# Substitutions in a minibinder against ribosomal protein L22

The binder covers a patch of helix, loop and strand near the acidic C-terminal tail of its target, 60S ribosomal protein L22 from Opisthokonta. It is a helical protein of 93 residues that presents its second and third helices to this surface. All structures and binding effects here are computed, not measured.

Target sequence: MAPTTARSAKNRQQKVTKKYIINASQPANDKIFDVSAFEKFLHDRIKVEGRVGNLGESVQISQVGDGKIEVITHIPFSGRYLKYLTKKFLKKQQLRDWLRVVSASKGVYELRFYNIVQDEAEEDDE

Starting binder: GLQERVNKKFKEDVAEFREVARQIRALKRKMRREKREGTASKKQRRANRKQLGKLKRRLLAIYSSIHSMRDYFNPERRAEKRRLMKELKRYLQ

Predicted structure:
């Protein structure tokens, strides 16, 4: 194929599509976590080609369901990076002492309260 | 203007923070008294713990509102926020 010459090296760029979910439903419902502010933070802070604030079509961020953020990536993108940015946002909002980011399943992260602010009705087994 | 509305909202949120903190203290005193005297049923103790959790989350929500307010060139507001954070940690223990 004639076009496989020099442009073939550029076309070997791996196109990887992944979906990540950040579930902030509980703290958002309690009005502790601002999902829209978090969405904007991700838009402003995720780097694409070394540049922040310019996601284009490579990374798509949207709110889905009740207090969840979906991040769809079409470039190499790690869940660790997304988890790091989420923790950074929590620190900026002074919420790190009460909220932690856990991997609920592959590609799904959840914001959970530490025990001291959890719904204590769940302690009924004694 | 805008600064006046932010200052009014800040004062209102601080007042609500203090009120919720007062409710937490009152509930904790009630729970301690009932444990000492053996006067609360299992159902009542469960209800008390659930209410305490709700008050703690409300307190955190009020603090989050206060924290989101801009403190540009307002050191007194920054100082009050620091005091409220210390109080928040005390009540959420």
């Amino acid at each position: 194929m004639a076009p496989t010459t020099a442009r073939s090296a550029k076309n070997r760029q791996q196109k990887v599509t992944k979906k990540y979910i950040i579930n902030a439903s509980q703290p958002a419902n309690d009005k502790i976590f601002d999902v829209s502010a978090f969405e904007k933070f991700l838009h402003d802070r995720i780097k694409v080609e070394g540049r922040v604030g310019n996601l284009g079509e490579s990374v798509q961020i949207s709110q889905v369901g009740d207090g969840k953020i979906e991040v769809i990536t079409h470039i190499p993108f790690s869940g660790r990076y997304l988890k790091y940015l989420t923790k950074k946002f929590l620190k900026k909002q002074q919420l790190r002492d009460w909220l932690r980011v856990v991997s609920a399943s592959k590609g799904v992260y959840e914001l959970r309260f530490y025990n001291i602010v959890q719904d204590e009705a769940e302690e009924d087994d004694e | 203007g805008l600064q006046e509305r932010v200052n009014k909202k800040f004062k209102e949120d601080v007042a609500e923070f203090r009120e919720v903190a007062r409710q937490i203290r009152a509930l904790k005193r009630k729970m301690r008294r009932e444990k000492r005297e053996g006067t609360a049923s299992k159902k009542q103790r469960r209800a008390n713990r659930k209410q305490l959790g709700k008050l703690k989350r409300r307190l955190l929500a009020i603090y989050s509102s206060i924290h989101s307010m801009r403190d540009y060139f307002n050191p007194e507001r920054r100082a009050e926020k620091r005091r409220l954070m210390k109080e928040l940690k005390r009540y959420l223990q």

Each mutant is made from the best design so far and compared with it.

## Valine in place of Leu60, threonine in place of His67

On the binder's second helix, Leu60 rests against target Ile32 and Trp98, and His67 against target Gln93 and Gln94. Prediction places the double mutant far below the starting design. No reliable binding arrangement emerges. Both new side chains are shorter and β-branched, so they may fill the interface poorly and weaken the helix, but their effects cannot be separated.

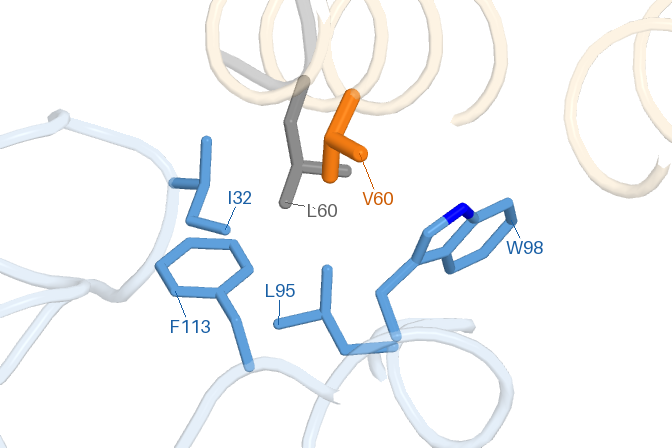
Valine in place of Leu60 near target Ile32, Leu95, Trp98 and Phe113, with the old side chain gray, the new one orange and target residues blue. In every panel, a dashed line is a polar contact in that particular model; the text counts only contacts that most of the models share.

## Tyrosine in place of Arg49, methionine in place of Arg57

On the same helix, Arg49 only grazes target Glu123, while Arg57 forms a salt bridge with target Asp30 and lies against Phe113. In the model, the pair appears to compromise binding. The complex becomes uncertain. Methionine cannot make the salt bridge, which is a plausible cause, though the tyrosine may contribute.

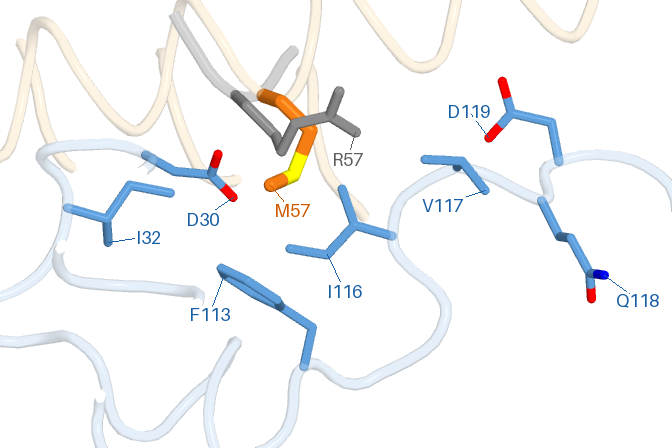
Methionine in place of Arg57, with target residues including Asp30, Ile32 and Phe113.

## Glutamine in place of Arg46

Arg46, earlier in the second helix, has no lasting target contact at this stage. Glutamine is predicted to be neutral for binding. It finds no partner either, and the starting design is kept.

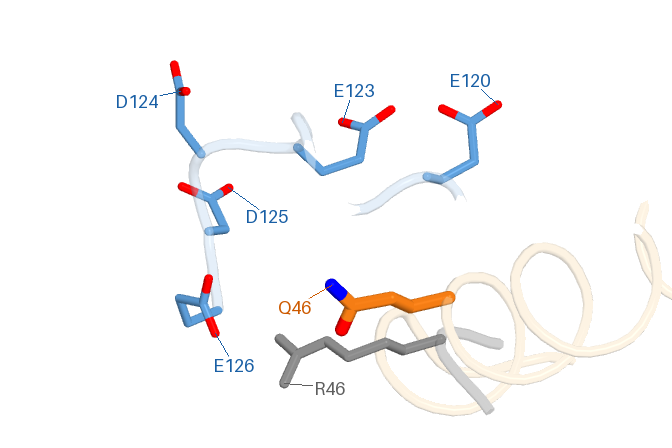
Glutamine in place of Arg46, with target Glu120, Glu123, Asp124, Asp125 and Glu126.

## Arginine in place of Lys50, tyrosine in place of Met85

Lys50, on the second helix, has no steady partner, while Met85, on the third, leans on target Trp98. The calculation puts this mutant above the starting design, and both substitutions carry forward.

Arg50 touches target Asp119. Tyr85 keeps the Trp98 contact and adds a hydrogen bond to target Asp97, and binder His67 gains one to target Gln94. An aromatic ring bearing a hydroxyl seems well suited to a tryptophan beside an aspartate, although this mutant alone cannot assign the credit.

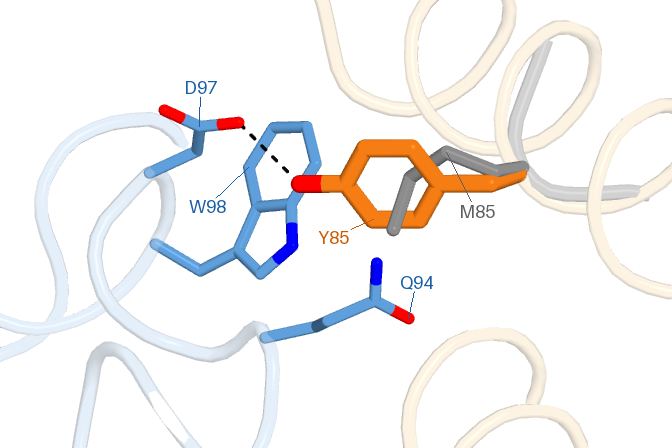
Tyrosine in place of Met85, with target Gln94, Asp97 and Trp98.

## Alanine in place of Ser64

Ser64, on the second helix, now only brushes target Ile32 and Leu95. Alanine appears to boost modelled binding and is retained.

Its methyl group sits against Ile32. Binder Tyr63 and Tyr85 gain contact with target Gln94, and binder Arg57 picks up target Val117 while losing its packing against Asp30. A small, nonpolar, helix-favoring residue probably suits this hydrophobic spot better than a hydroxyl does.

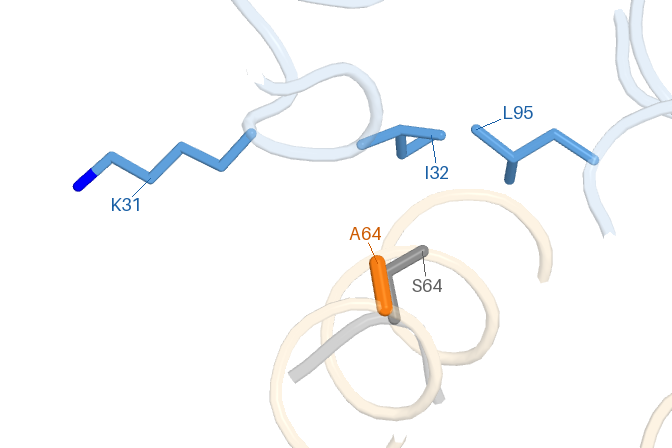
Alanine in place of Ser64, with target Lys31, Ile32 and Leu95.

## Aspartate in place of Arg18

Arg18 lies on the first helix, without a steady target contact. Aspartate is computed to be unfavorable for binding. It makes no contact either, yet binder Arg57 loses target Val117, Tyr63 loses its packing on target Gln94, and His67 loses its hydrogen bond there. The effect seems indirect, perhaps through helix stability or overall charge.

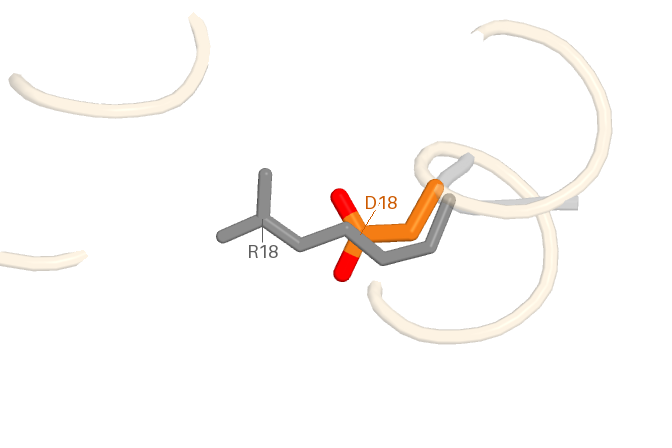
Aspartate in place of Arg18, with the old binder laid onto the new pose and no target residue close enough to draw.

## Lysine in place of Ser68

Ser68 follows His67 in the second helix and has no consistent partner on the target. Prediction ranks lysine far below the best design so far. No dependable complex is obtained. The contacts offer no explanation, though a long, charged side chain may be hard to accommodate here.

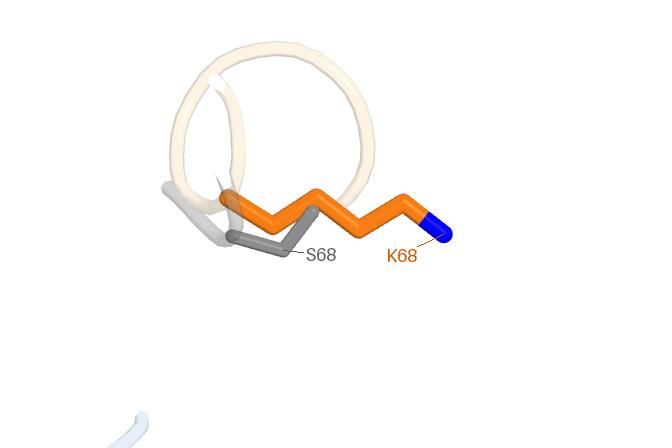
Lysine in place of Ser68, with no target residue close enough to draw.

## Lysine in place of Arg82

Arg82, on the third helix, does not engage the target. In the model, lysine appears to be neutral. It preserves the charge, likewise stays out of the interface, and is not adopted.

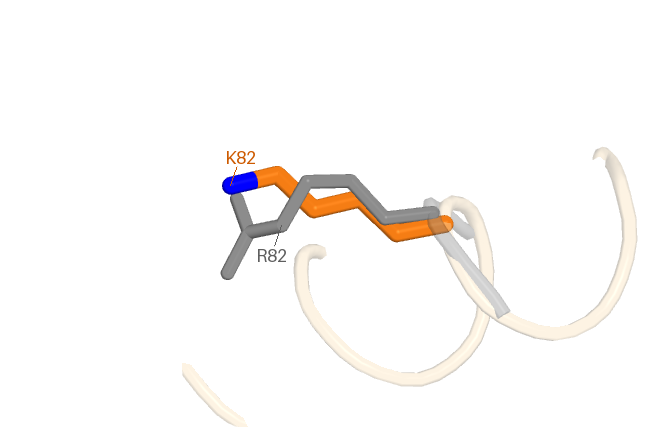
Lysine in place of Arg82, with no target residue in drawing range.

## Leucine in place of Phe73

Phe73 sits in the loop between the second and third helices, with no lasting target contact. Leucine is predicted to be favorable for binding and joins the best design so far.

Leu73 has no target partner either. Elsewhere, binder Arg57 packs against target Asp30 again, Ala61 meets target Lys31, and Arg70 comes near the like-charged target Lys92. The loop may let the helices settle differently, but no direct contact explains the gain.

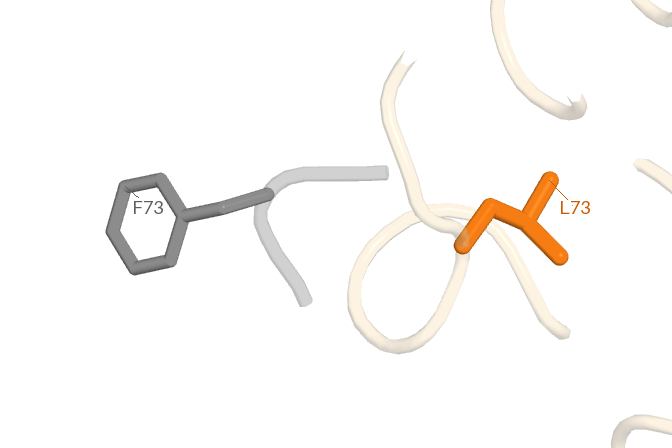
Leucine in place of Phe73, with the old binder laid onto the new pose and no target residue close enough to draw.

## Proline in place of Ala61, phenylalanine in place of Tyr63

On the second helix, Ala61 touches target Lys31, and Tyr63 both packs against and hydrogen-bonds to target Gln94. The calculation places this mutant far below the best design so far. Its position on the target is unresolved. Proline tends to break helices and phenylalanine lacks the hydroxyl, so either could be responsible.

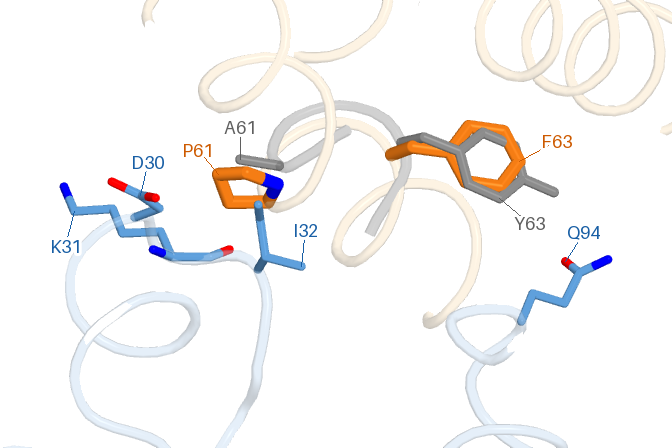
Proline in place of Ala61 and phenylalanine in place of Tyr63, laid onto the earlier design's pose with target Asp30, Lys31, Ile32 and Gln94.

## Lysine in place of Arg46, glutamate in place of Arg57

Arg46 now forms a salt bridge with target Asp124. Arg57 forms one with target Asp30 and also lies against Ile32, Phe113 and Val117. Together, the substitutions appear to compromise predicted binding severely. No trustworthy pose is found. Lysine conserves charge, whereas glutamate would put an acid beside Asp30, making it the likelier cause, though it is not tested alone.

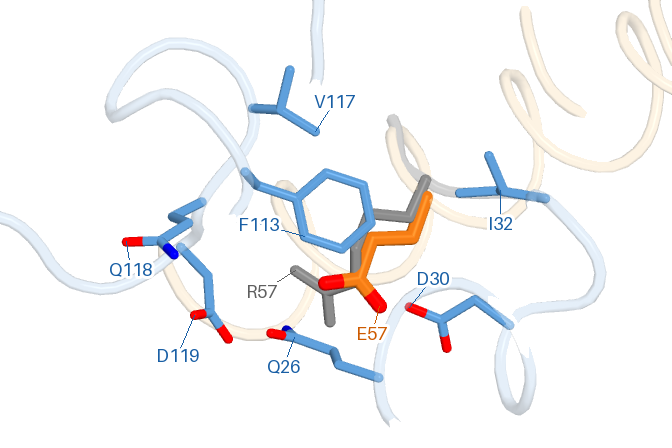
Glutamate in place of Arg57, laid onto the earlier design's pose with target residues including Asp30, Ile32, Phe113 and Val117.

## Glutamine in place of Arg77

Arg77, early in the third helix, has no steady target contact. Glutamine is computed to be neutral for binding and is not kept. It gains no partner. Binder Lys42 stops packing against target Glu126, and Arg57 against target Asp30, at no evident cost.

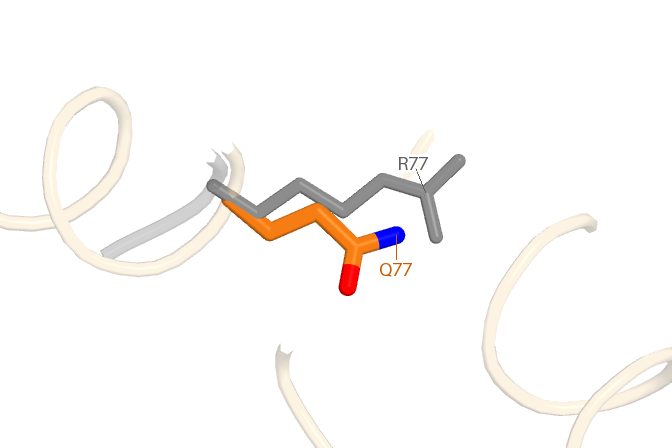
Glutamine in place of Arg77, with no target residue close enough to draw.

## Lysine in place of Ser68, alongside Leu73

Ser68 still lacks a target partner in the design carrying Leu73. Prediction places lysine far below the best design so far. Here Lys68 forms a salt bridge with target Asp97, but the binder sits in a different pose. Both lysine mutants suggest that this side chain fits poorly with the established arrangement.

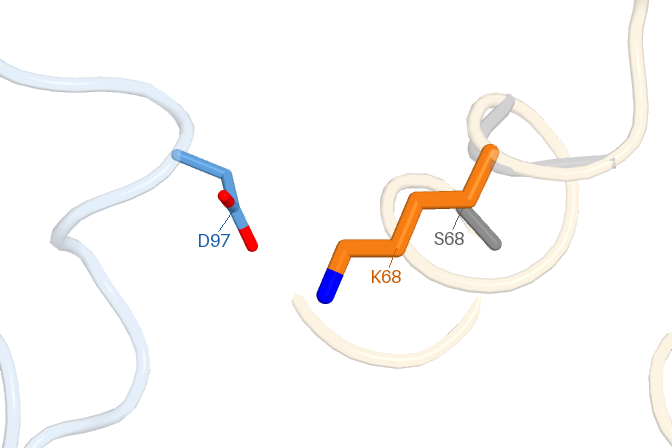
Lysine in place of Ser68 with target Asp97, the old binder laid onto the new pose.

## Glutamate in place of Ala64

Ala64 nestles against target Ile32. In the model, glutamate appears to weaken binding greatly. The complex cannot be placed with confidence. Given the order of alanine, then serine, then glutamate, this spot probably wants a small nonpolar group and cannot bury a larger, charged one.

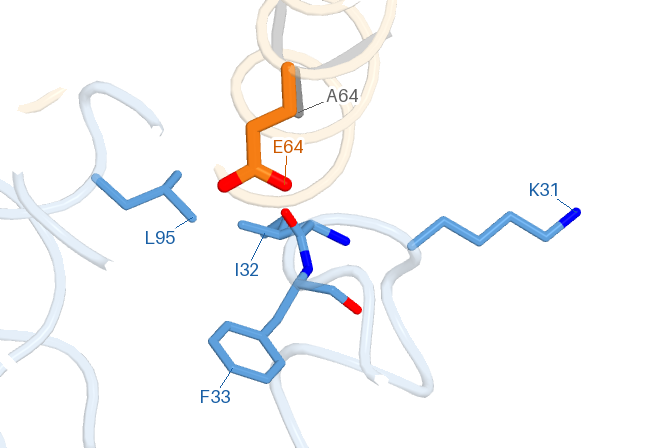
Glutamate in place of Ala64, laid onto the earlier design's pose with target Lys31, Ile32, Phe33 and Leu95.

## Glutamate in place of Tyr85

Tyr85 lies against target Gln94 and Trp98 and hydrogen-bonds to Asp97. Glutamate is predicted to be strongly unfavorable for binding. It merely grazes Gln94, and binder Lys42, Arg57 and Ala61 lose packing against target Glu126, Asp30 and Lys31, respectively. Losing the ring and bringing an acid near Asp97 probably both matter.

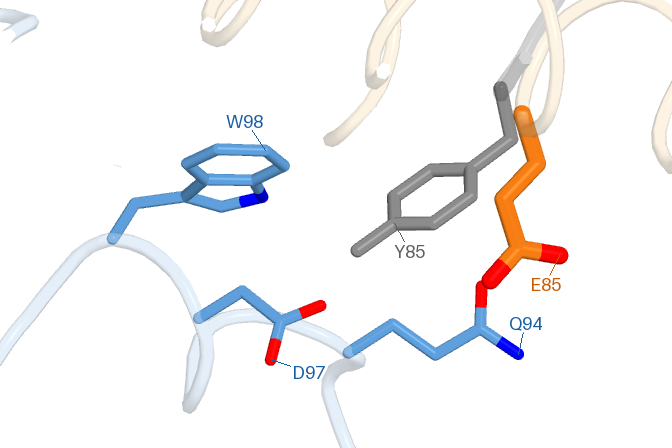
Glutamate in place of Tyr85, with target Gln94, Asp97 and Trp98.

## Valine in place of Lys42, alanine in place of Tyr85

Lys42, on the second helix, forms a salt bridge with target Asp124 and touches Glu126, while Tyr85 spans target Gln94, Asp97 and Trp98. The calculation puts this mutant far below the best design so far. Neither new residue holds a target contact, and binder His67 and Lys81 lose their hydrogen bonds to target Gln94. Removal of the tyrosine ring is the likely cause, though valine may add to it.

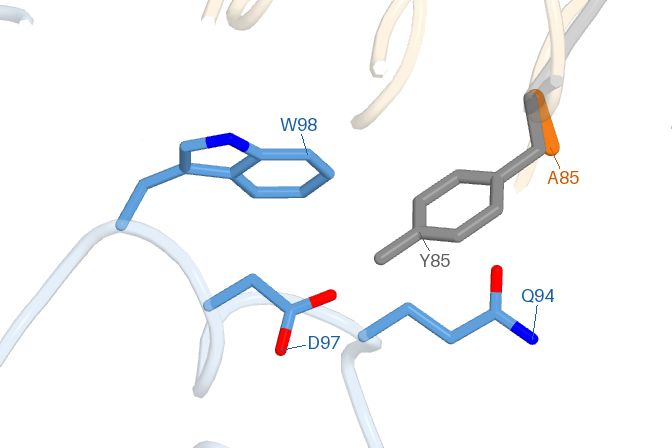
Alanine in place of Tyr85, with target Gln94, Asp97 and Trp98.

## Isoleucine in place of Lys56

Lys56, on the second helix, hydrogen-bonds to the backbone of target Ile116. Isoleucine appears neutral in the model and is not adopted. It packs against Ile116, perhaps offsetting the lost bond. Binder Lys42 and Arg57 lose their packing against target Glu126 and Asp30, respectively.

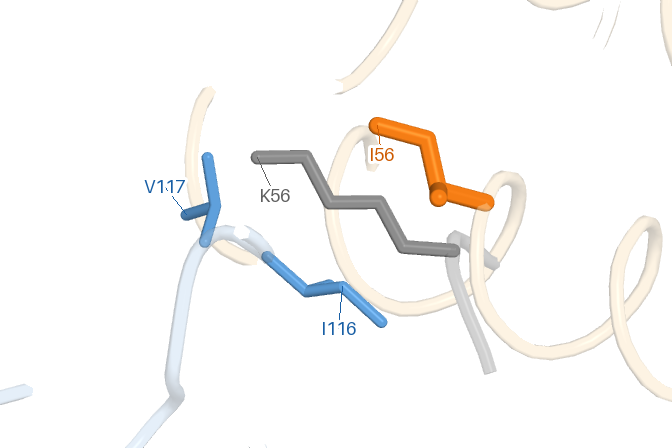
Isoleucine in place of Lys56, with target Ile116 and Val117.

## Asparagine in place of Lys42, glutamine in place of Lys81

Lys42 reaches target Asp124 and Glu126, and Lys81, on the third helix, hydrogen-bonds to target Gln94. The pair is predicted to be neutral for binding and is not kept. Gln81 preserves the hydrogen bond, Asn42 lets go of the tail, and binder Leu60 loses contact with target Leu95. The Lys42 salt bridge thus seems dispensable, pointing to Tyr85 as the main loss in the valine and alanine mutant.

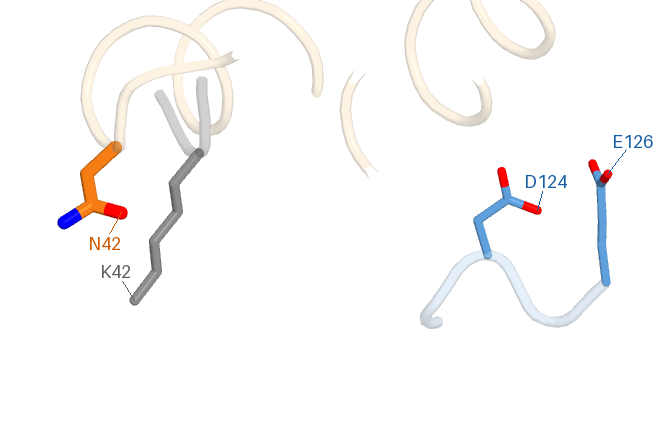
Asparagine in place of Lys42, with target Asp124 and Glu126.

## Phenylalanine in place of Arg50

Arg50 now only skims target Glu120. Prediction places phenylalanine level with the best design so far, which stays unchanged. The ring finds no steady contact. This tolerance suggests that Tyr85 supplied most of the gain when it arrived with Arg50.

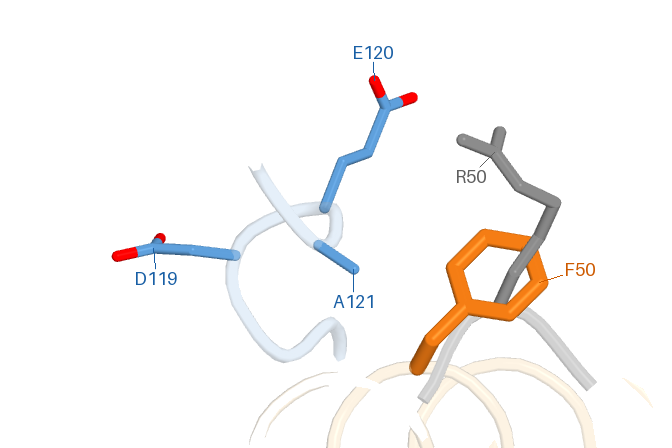
Phenylalanine in place of Arg50, with target Asp119, Glu120 and Ala121.

## The final design

The best design overall carries arginine in place of Lys50, alanine in place of Ser64, leucine in place of Phe73 and tyrosine in place of Met85. It is predicted to bind far better than the starting design, with a confidently modelled interface.

Final binder: GLQERVNKKFKEDVAEFREVARQIRALKRKMRREKREGTASKKQRRANRRQLGKLKRRLLAIYASIHSMRDYLNPERRAEKRRLYKELKRYLQ

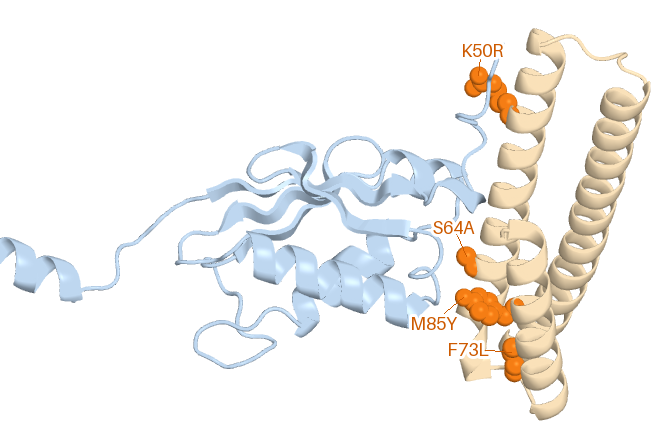
The final complex, with the target pale blue, the binder pale orange and side chains that differ from the start as orange spheres.

## What this target wants from a binder

The predictions favor nonpolar packing around target Ile32, Leu95 and Trp98, bordered by polar partners. The clearest preferences are a small nonpolar residue at binder position 64, against Ile32, and tyrosine at 85, covering Trp98 and bonding to Asp97. Binder Leu60, Leu88 and Leu92 complete the hydrophobic patch. Binder Arg57 pairs with target Asp30, while Tyr63 and His67 hydrogen-bond to target Gln94, although Arg57, Leu60, Tyr63 and His67 are only ever changed in double mutants.

Away from direct contact, the predictions favor leucine over phenylalanine at binder position 73. Positions 50, 56, 77, 81 and 82 tolerate the alternatives tried, and contacts from 42 and 46 to the target's acidic tail seem to add little. The predictions disfavor acids at binder positions 18, 64 and 85 and lysine at 68, and probably also loss of the positive charge at 57, a tiny side chain at 85 and proline within the second helix.